# Side-chain changes in a minibinder against an aldehyde-activating protein

The target is an aldehyde-activating protein from an Alphaproteobacteria bacterium, or possibly one domain of it. Its site combines loop segments with neighboring strand and helix residues.

Target sequence: MPQLSGSCHCGQVHVAIRTNVEPAAIVLRECQCGFCRRHGAKTFADPAGEASISGTERLTRYRFGQATADFLLCSRCGVYVAAVIEHESRHFATINAAGLQIPLLATRSATPVSYEGEDAEARRQRRLDRWMPVVLNEDRGAARA

Starting minibinder, 63 residues in four helices: MSFEEAIELLRKGKEPYYILVYLIRKVAREKGIPRWEAFKEVMEEIKKESEELAEYVMKAYAQ

All structures and outcomes described here are computed predictions, and none has been measured. Each mutant is made from, and compared with, the parent, meaning the best design up to that point.

## Binder helices 2, 3 and 4 across the site

Introduced into the starting design, R25L, R35Q and Y61F produce a large predicted loss in binding. In the parent, binder R25 forms a salt bridge with target D129, binder R35 lies against target A48 and P133, and binder Y61 hydrogen-bonds to target D46 and the A48 backbone. The mutant gives up two charges and a hydroxyl, but it cannot be placed reliably, and no single change can be blamed.

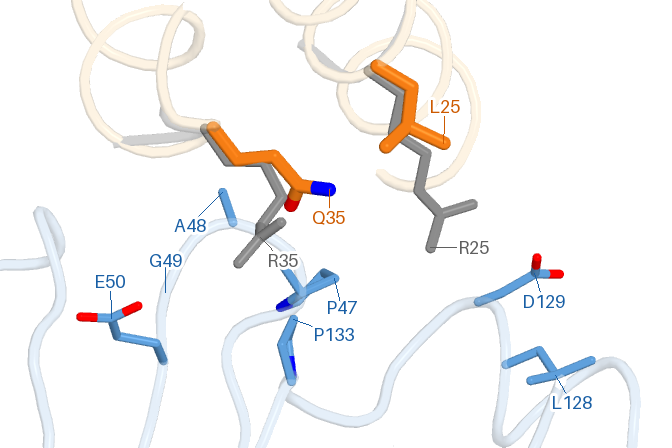
R35Q and R25L overlaid on the parent's pose near target A48, L128, D129 and P133, with old side chains gray, new ones orange and target residues blue. Here and below, any dashes link polar atoms that lie close in one sampled model; a bond that most other predictions lack is treated as absent in the text.

The sequence containing F39S is predicted to bind far more loosely. Binder F39, on helix 3, rests against target N20 and A48. The mutant has no dependable binding pose, plausibly because a small, polar serine cannot fill the space left by the ring.

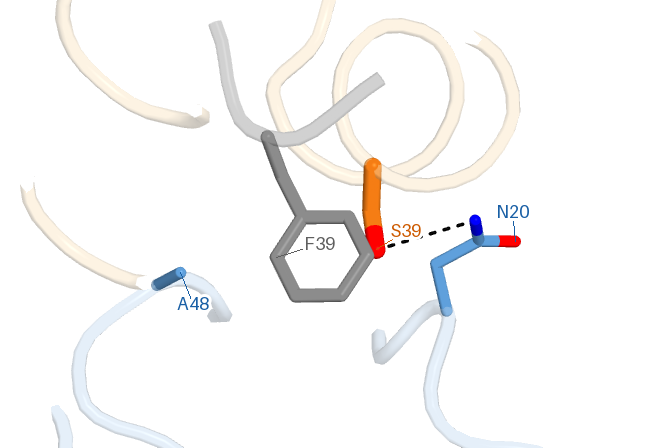
F39S beside target N20 and A48.

Taken together, Y18R, I24M and Y61R appear to disfavor modelled binding strongly. Binder Y18 contacts target D129 and hydrogen-bonds to R130, binder I24 meets target A48, and the binder's Y61 ring covers target V21, D46 and P47. Flexible, charged arginines may be poor substitutes for these rings, although the mutant's placement is too uncertain to tell.

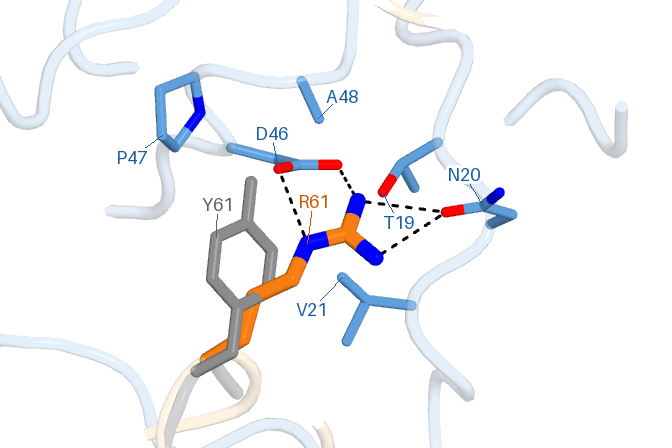
Y61R beside target V21, D46, P47 and A48.

With Y17L, R25K and A62R, the binder is expected to bind less strongly. These changes affect the packing of binder Y17 against target P47 and R130, the salt bridge from binder R25, and the fit of binder A62 against target A25. A bulky arginine might crowd that last spot, but no reliable complex is available to check this.

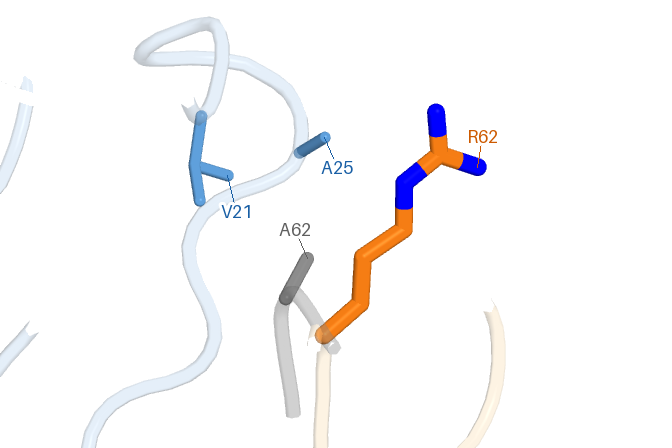
A62R beside target V21 and A25.

## Contacts near target R130 and N20

For Y18H, the predicted outcome is essentially no change in affinity. Histidine keeps neither the tyrosine's contact with target D129 nor its hydrogen bond to target R130, which suggests that they contribute little. Binder R35 also no longer lies near the like-charged target R90. The starting design remains the parent.

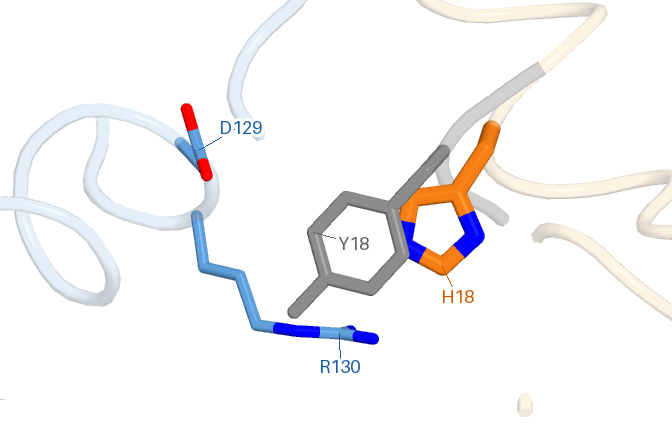
Y18H beside target D129 and R130.

The Y17F mutant is predicted to bind better and becomes the parent. Phenylalanine lies against target P47 and R130 as tyrosine does, so the hydroxyl seems unnecessary and may be costly to shield from water. Elsewhere, binder R35 loses both its contact with target P133 and its proximity to target R90. Relief of that repulsion is unlikely to be the whole explanation, since Y18H shares it.

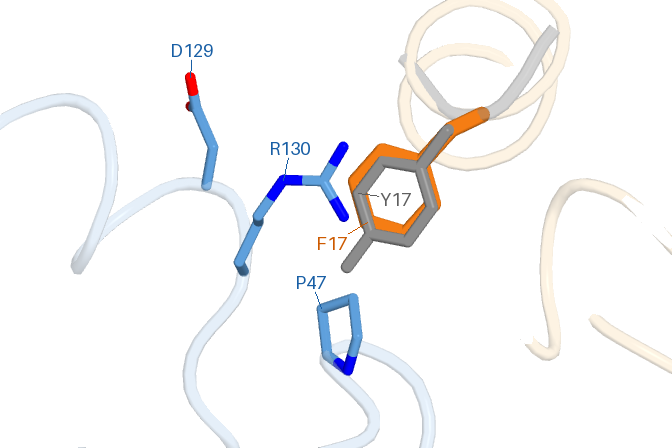
Y17F beside target P47, D129 and R130.

Introduced into this parent, K40S produces no net change in computed binding and is not kept. The binder's lysine rests on target N20, whereas serine only grazes it, and the backbone hydrogen bond from binder W36 to target N20 disappears. Neither interaction seems decisive.

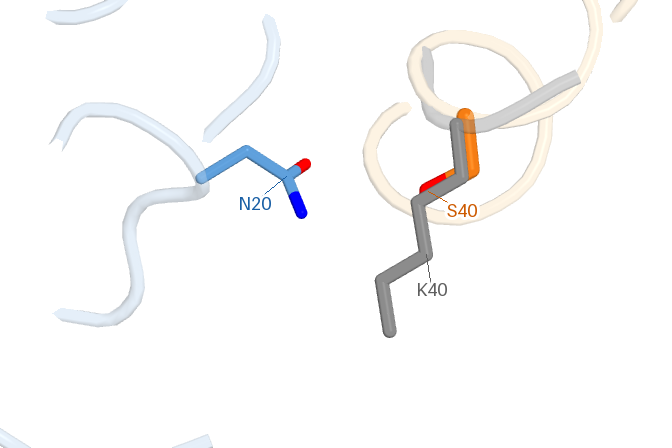
K40S beside target N20.

## Around the target's D46–A48 loop

The sequence containing Y18W, F39Y and Y61H is predicted to bind much more loosely. All three binder positions stay aromatic, yet no convincing complex emerges. Histidine may not reach target D46 and A48 as Y61 does, and the added hydroxyl at binder position 39 may fit poorly against target N20 and A48. These effects cannot be separated.

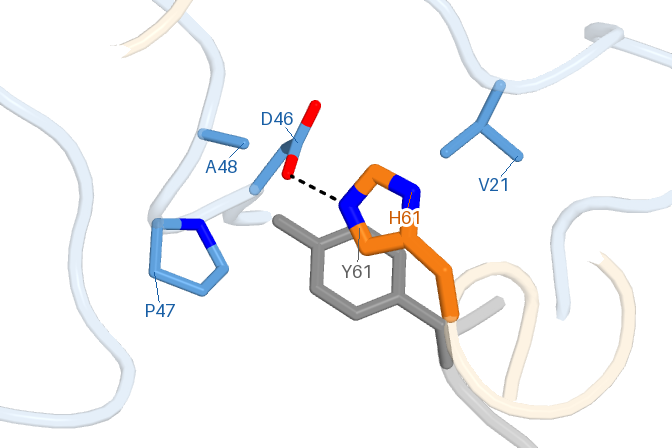
Y61H beside target V21, D46, P47 and A48.

As a group, R35K, K40S and Y61F appear to disfavor predicted binding strongly. Binder F61 still covers target V21, D46 and P47 but lacks the hydrogen bonds to D46 and the A48 backbone. Binder K35 still touches target A48 but loses the bond that R35 makes to the target's P47 backbone in this parent. Since K40S alone is neutral, the missing hydrogen bonds at positions 61 and 35 are the likeliest cause.

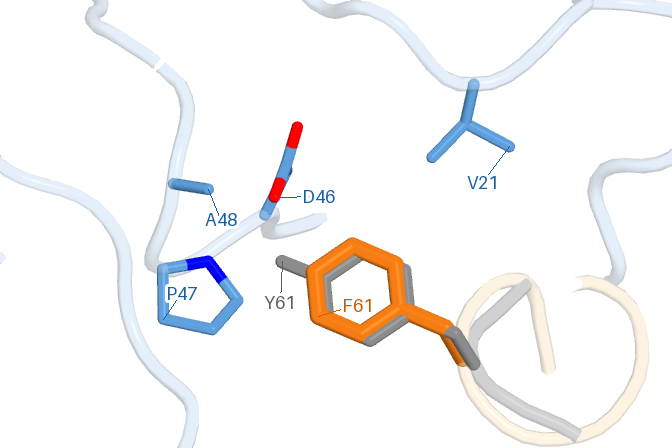
Y61F beside target V21, D46, P47 and A48.

If changed by I24L, the binder is expected to bind about as strongly, so the parent stands. Both isomers contact target A48, whose methyl group seems to accept either branching pattern.

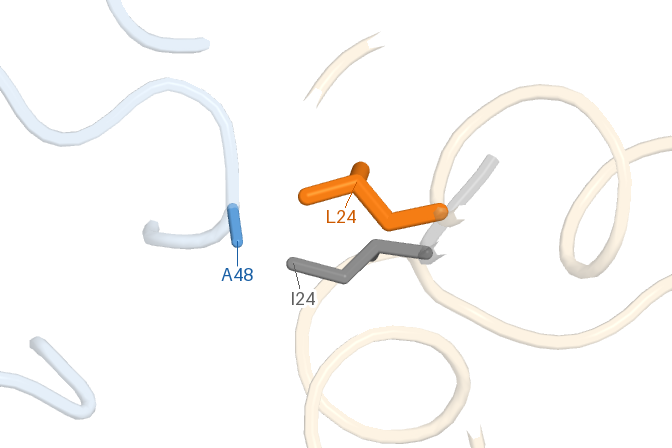
I24L beside target A48.

For F17N, Y18N and Y61E, the prediction is a large loss of affinity. Polar side chains replace the binder rings that lie against target V21, D46, P47, D129 and R130, and the mutant finds no well-defined pose. Lost nonpolar surface may contribute, as may repulsion between binder E61 and target D46.

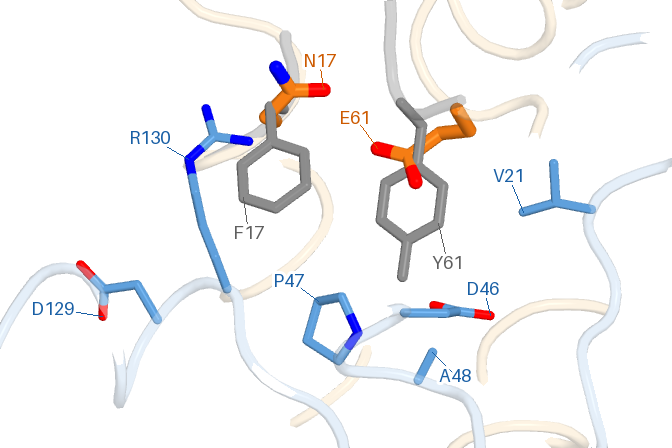
Y61E and F17N overlaid on the parent's pose near target V21, D46, P47 and R130.

The mutant with binder changes V21P, F39L and Q63Y is modelled as binding far worse. Binder V21 only brushes target P47 and D129, but proline could distort helix 2. Leucine removes the ring facing target N20 and A48, while binder Q63 reaches target R29 through a backbone hydrogen bond that need not depend on its side chain. Without a trustworthy pose, the cause stays open.

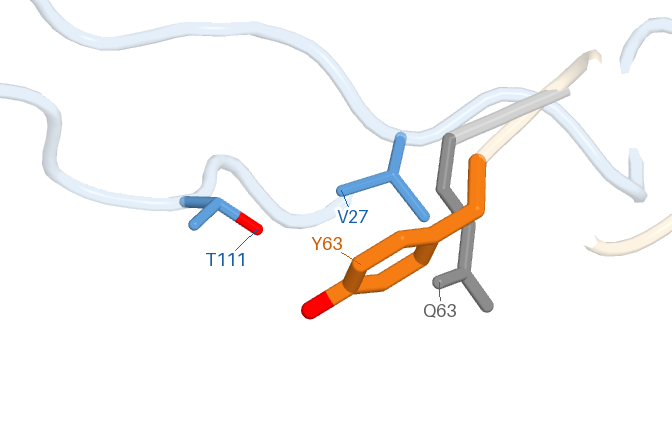
Q63Y overlaid on the parent's pose near target V27 and T111.

Introduced alone, Y61M produces a large loss in predicted binding. Methionine retains only the contact with target P47, giving up the packing against target V21 and D46 and the hydrogen bonds to D46 and A48. A regained contact between binder R35 and target P133 does not compensate. This mutant isolates position 61, where tyrosine's combination of ring and hydroxyl appears to matter.

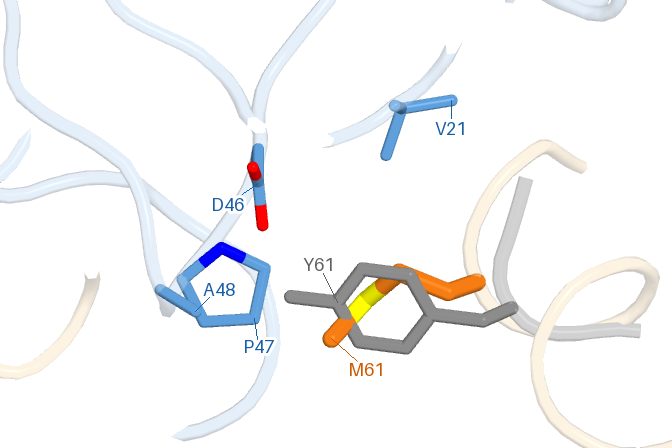
Y61M beside target V21, D46, P47 and A48.

The sequence containing K40I is predicted to bind with unchanged tightness and is not carried forward. Like serine, isoleucine makes only glancing contact with target N20, again suggesting that lysine's packing there adds little.

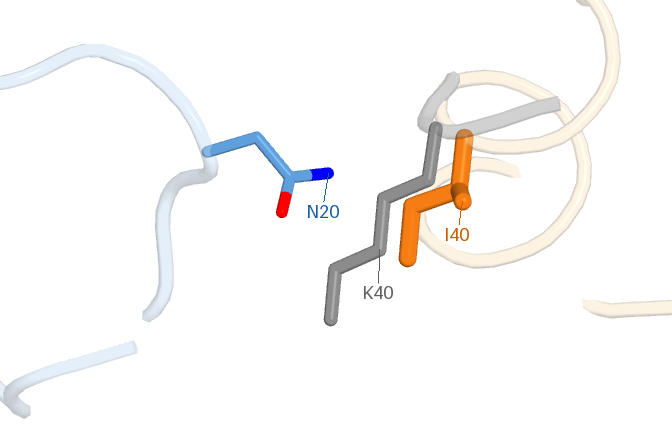
K40I beside target N20.

Taken on its own, F17M appears to disfavor computed binding strongly. Methionine still reaches target P47 and R130, but binder Y18 loses its contact with target D129, and binder W36 its backbone hydrogen bond to target N20. A rigid ring may seat the binder in a way that a flexible chain cannot.

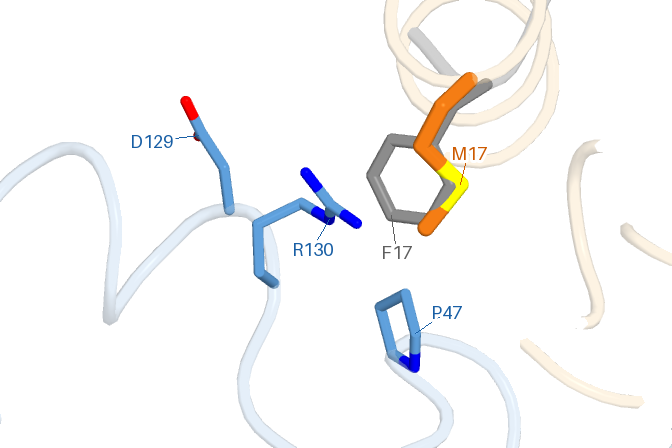
F17M beside target P47, D129 and R130.

## Along the target's R18–A25 segment

With V27R, M58Y and A62T, the binder is expected to bind more strongly, and this mutant becomes the parent. Binder M58 has no stable contact, whereas Y58 hydrogen-bonds to the backbone of target E22. Binder T62 keeps alanine's contact with target A25 and adds target V21, although the backbone bond to target V27 is lost. Binder R35 also regains target P133. Binder position 27 makes no lasting contact before or after, so the two helix 4 changes are the likelier contributors, though neither is tested alone.

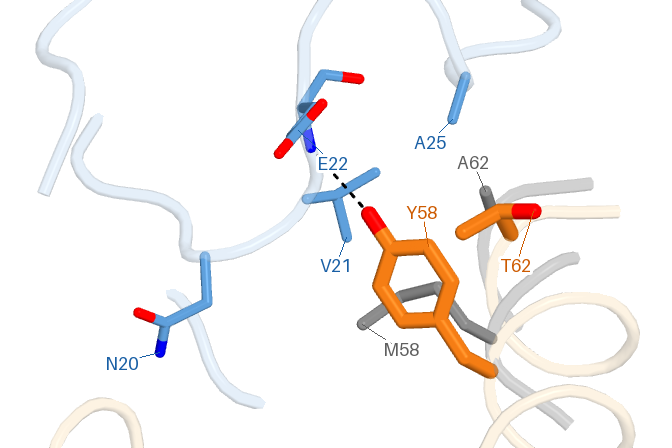
A62T and M58Y beside target V21, E22 and A25.

For E8K, K14I and W36F, the predicted outcome is a gain of affinity, and all three are carried forward. In the parent, binder W36 leans on target M1. The smaller F36 instead lies along target R18, T19 and N20 and preserves the backbone hydrogen bonds to target N20 and A48, while binder R35 loses target P133. Binder positions 8 and 14 have no persistent contacts, so a better ring fit is plausible, but indirect effects are not excluded.

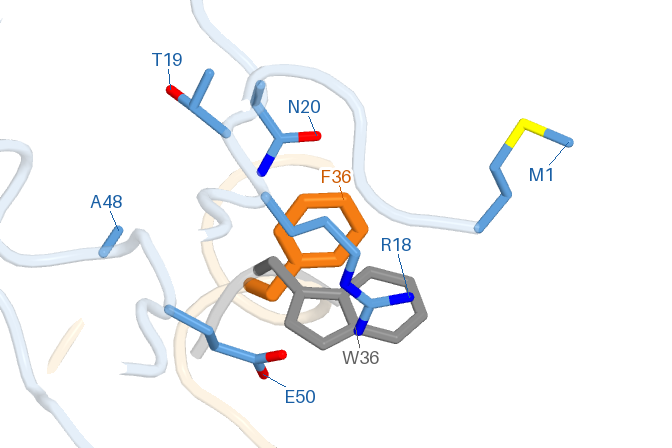
W36F beside target M1, R18, T19, N20 and A48.

The mutant with F36W, K40E and K48A is predicted to bind worse. Tryptophan keeps the backbone bond to target A48 but moves from target R18–N20 to E50. Binder E40 gains a hydrogen bond to target N20, and binder position 48 has no steady contact either way. The result fits a preference for phenylalanine at position 36 without isolating it.

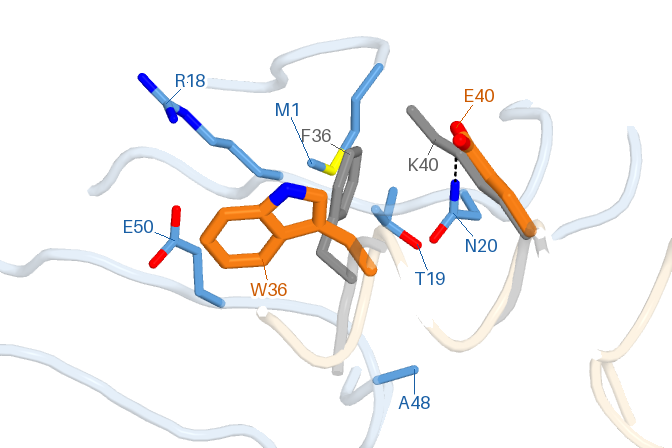
F36W and K40E beside target R18, T19, N20 and E50.

## The interface as a whole

The best design carries E8K, K14I, Y17F, V27R, W36F, M58Y and A62T. It is predicted to bind far better than the starting design, with a confidently modelled interface.

Final sequence: MSFEEAIKLLRKGIEPFYILVYLIRKRAREKGIPRFEAFKEVMEEIKKESEELAEYVYKAYTQ

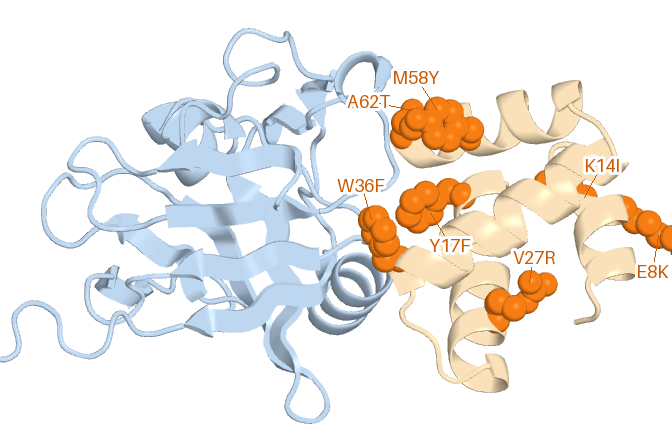
The final complex, with the target pale blue, the binder pale orange and side chains that differ from the start as orange spheres.

The predictions favor two binder rings against target P47, each supported by single changes: phenylalanine at position 17, which also meets target R130, and tyrosine at 61, which hydrogen-bonds to target D46 and A48. They also favor keeping binder F39 against target N20 and A48. Grouped changes give less direct support to binder F36, Y58 and T62 along the target's R18–A25 segment, and to binder arginines 25 and 35, which engage target D129 and the P47 backbone respectively.

The binder tolerates histidine at 18, leucine at 24, and serine or isoleucine at 40. The predictions argue against replacing Y61, placing a flexible chain at 17 or shrinking F39 to serine, and more tentatively against tryptophan at 36 or proline within helix 2.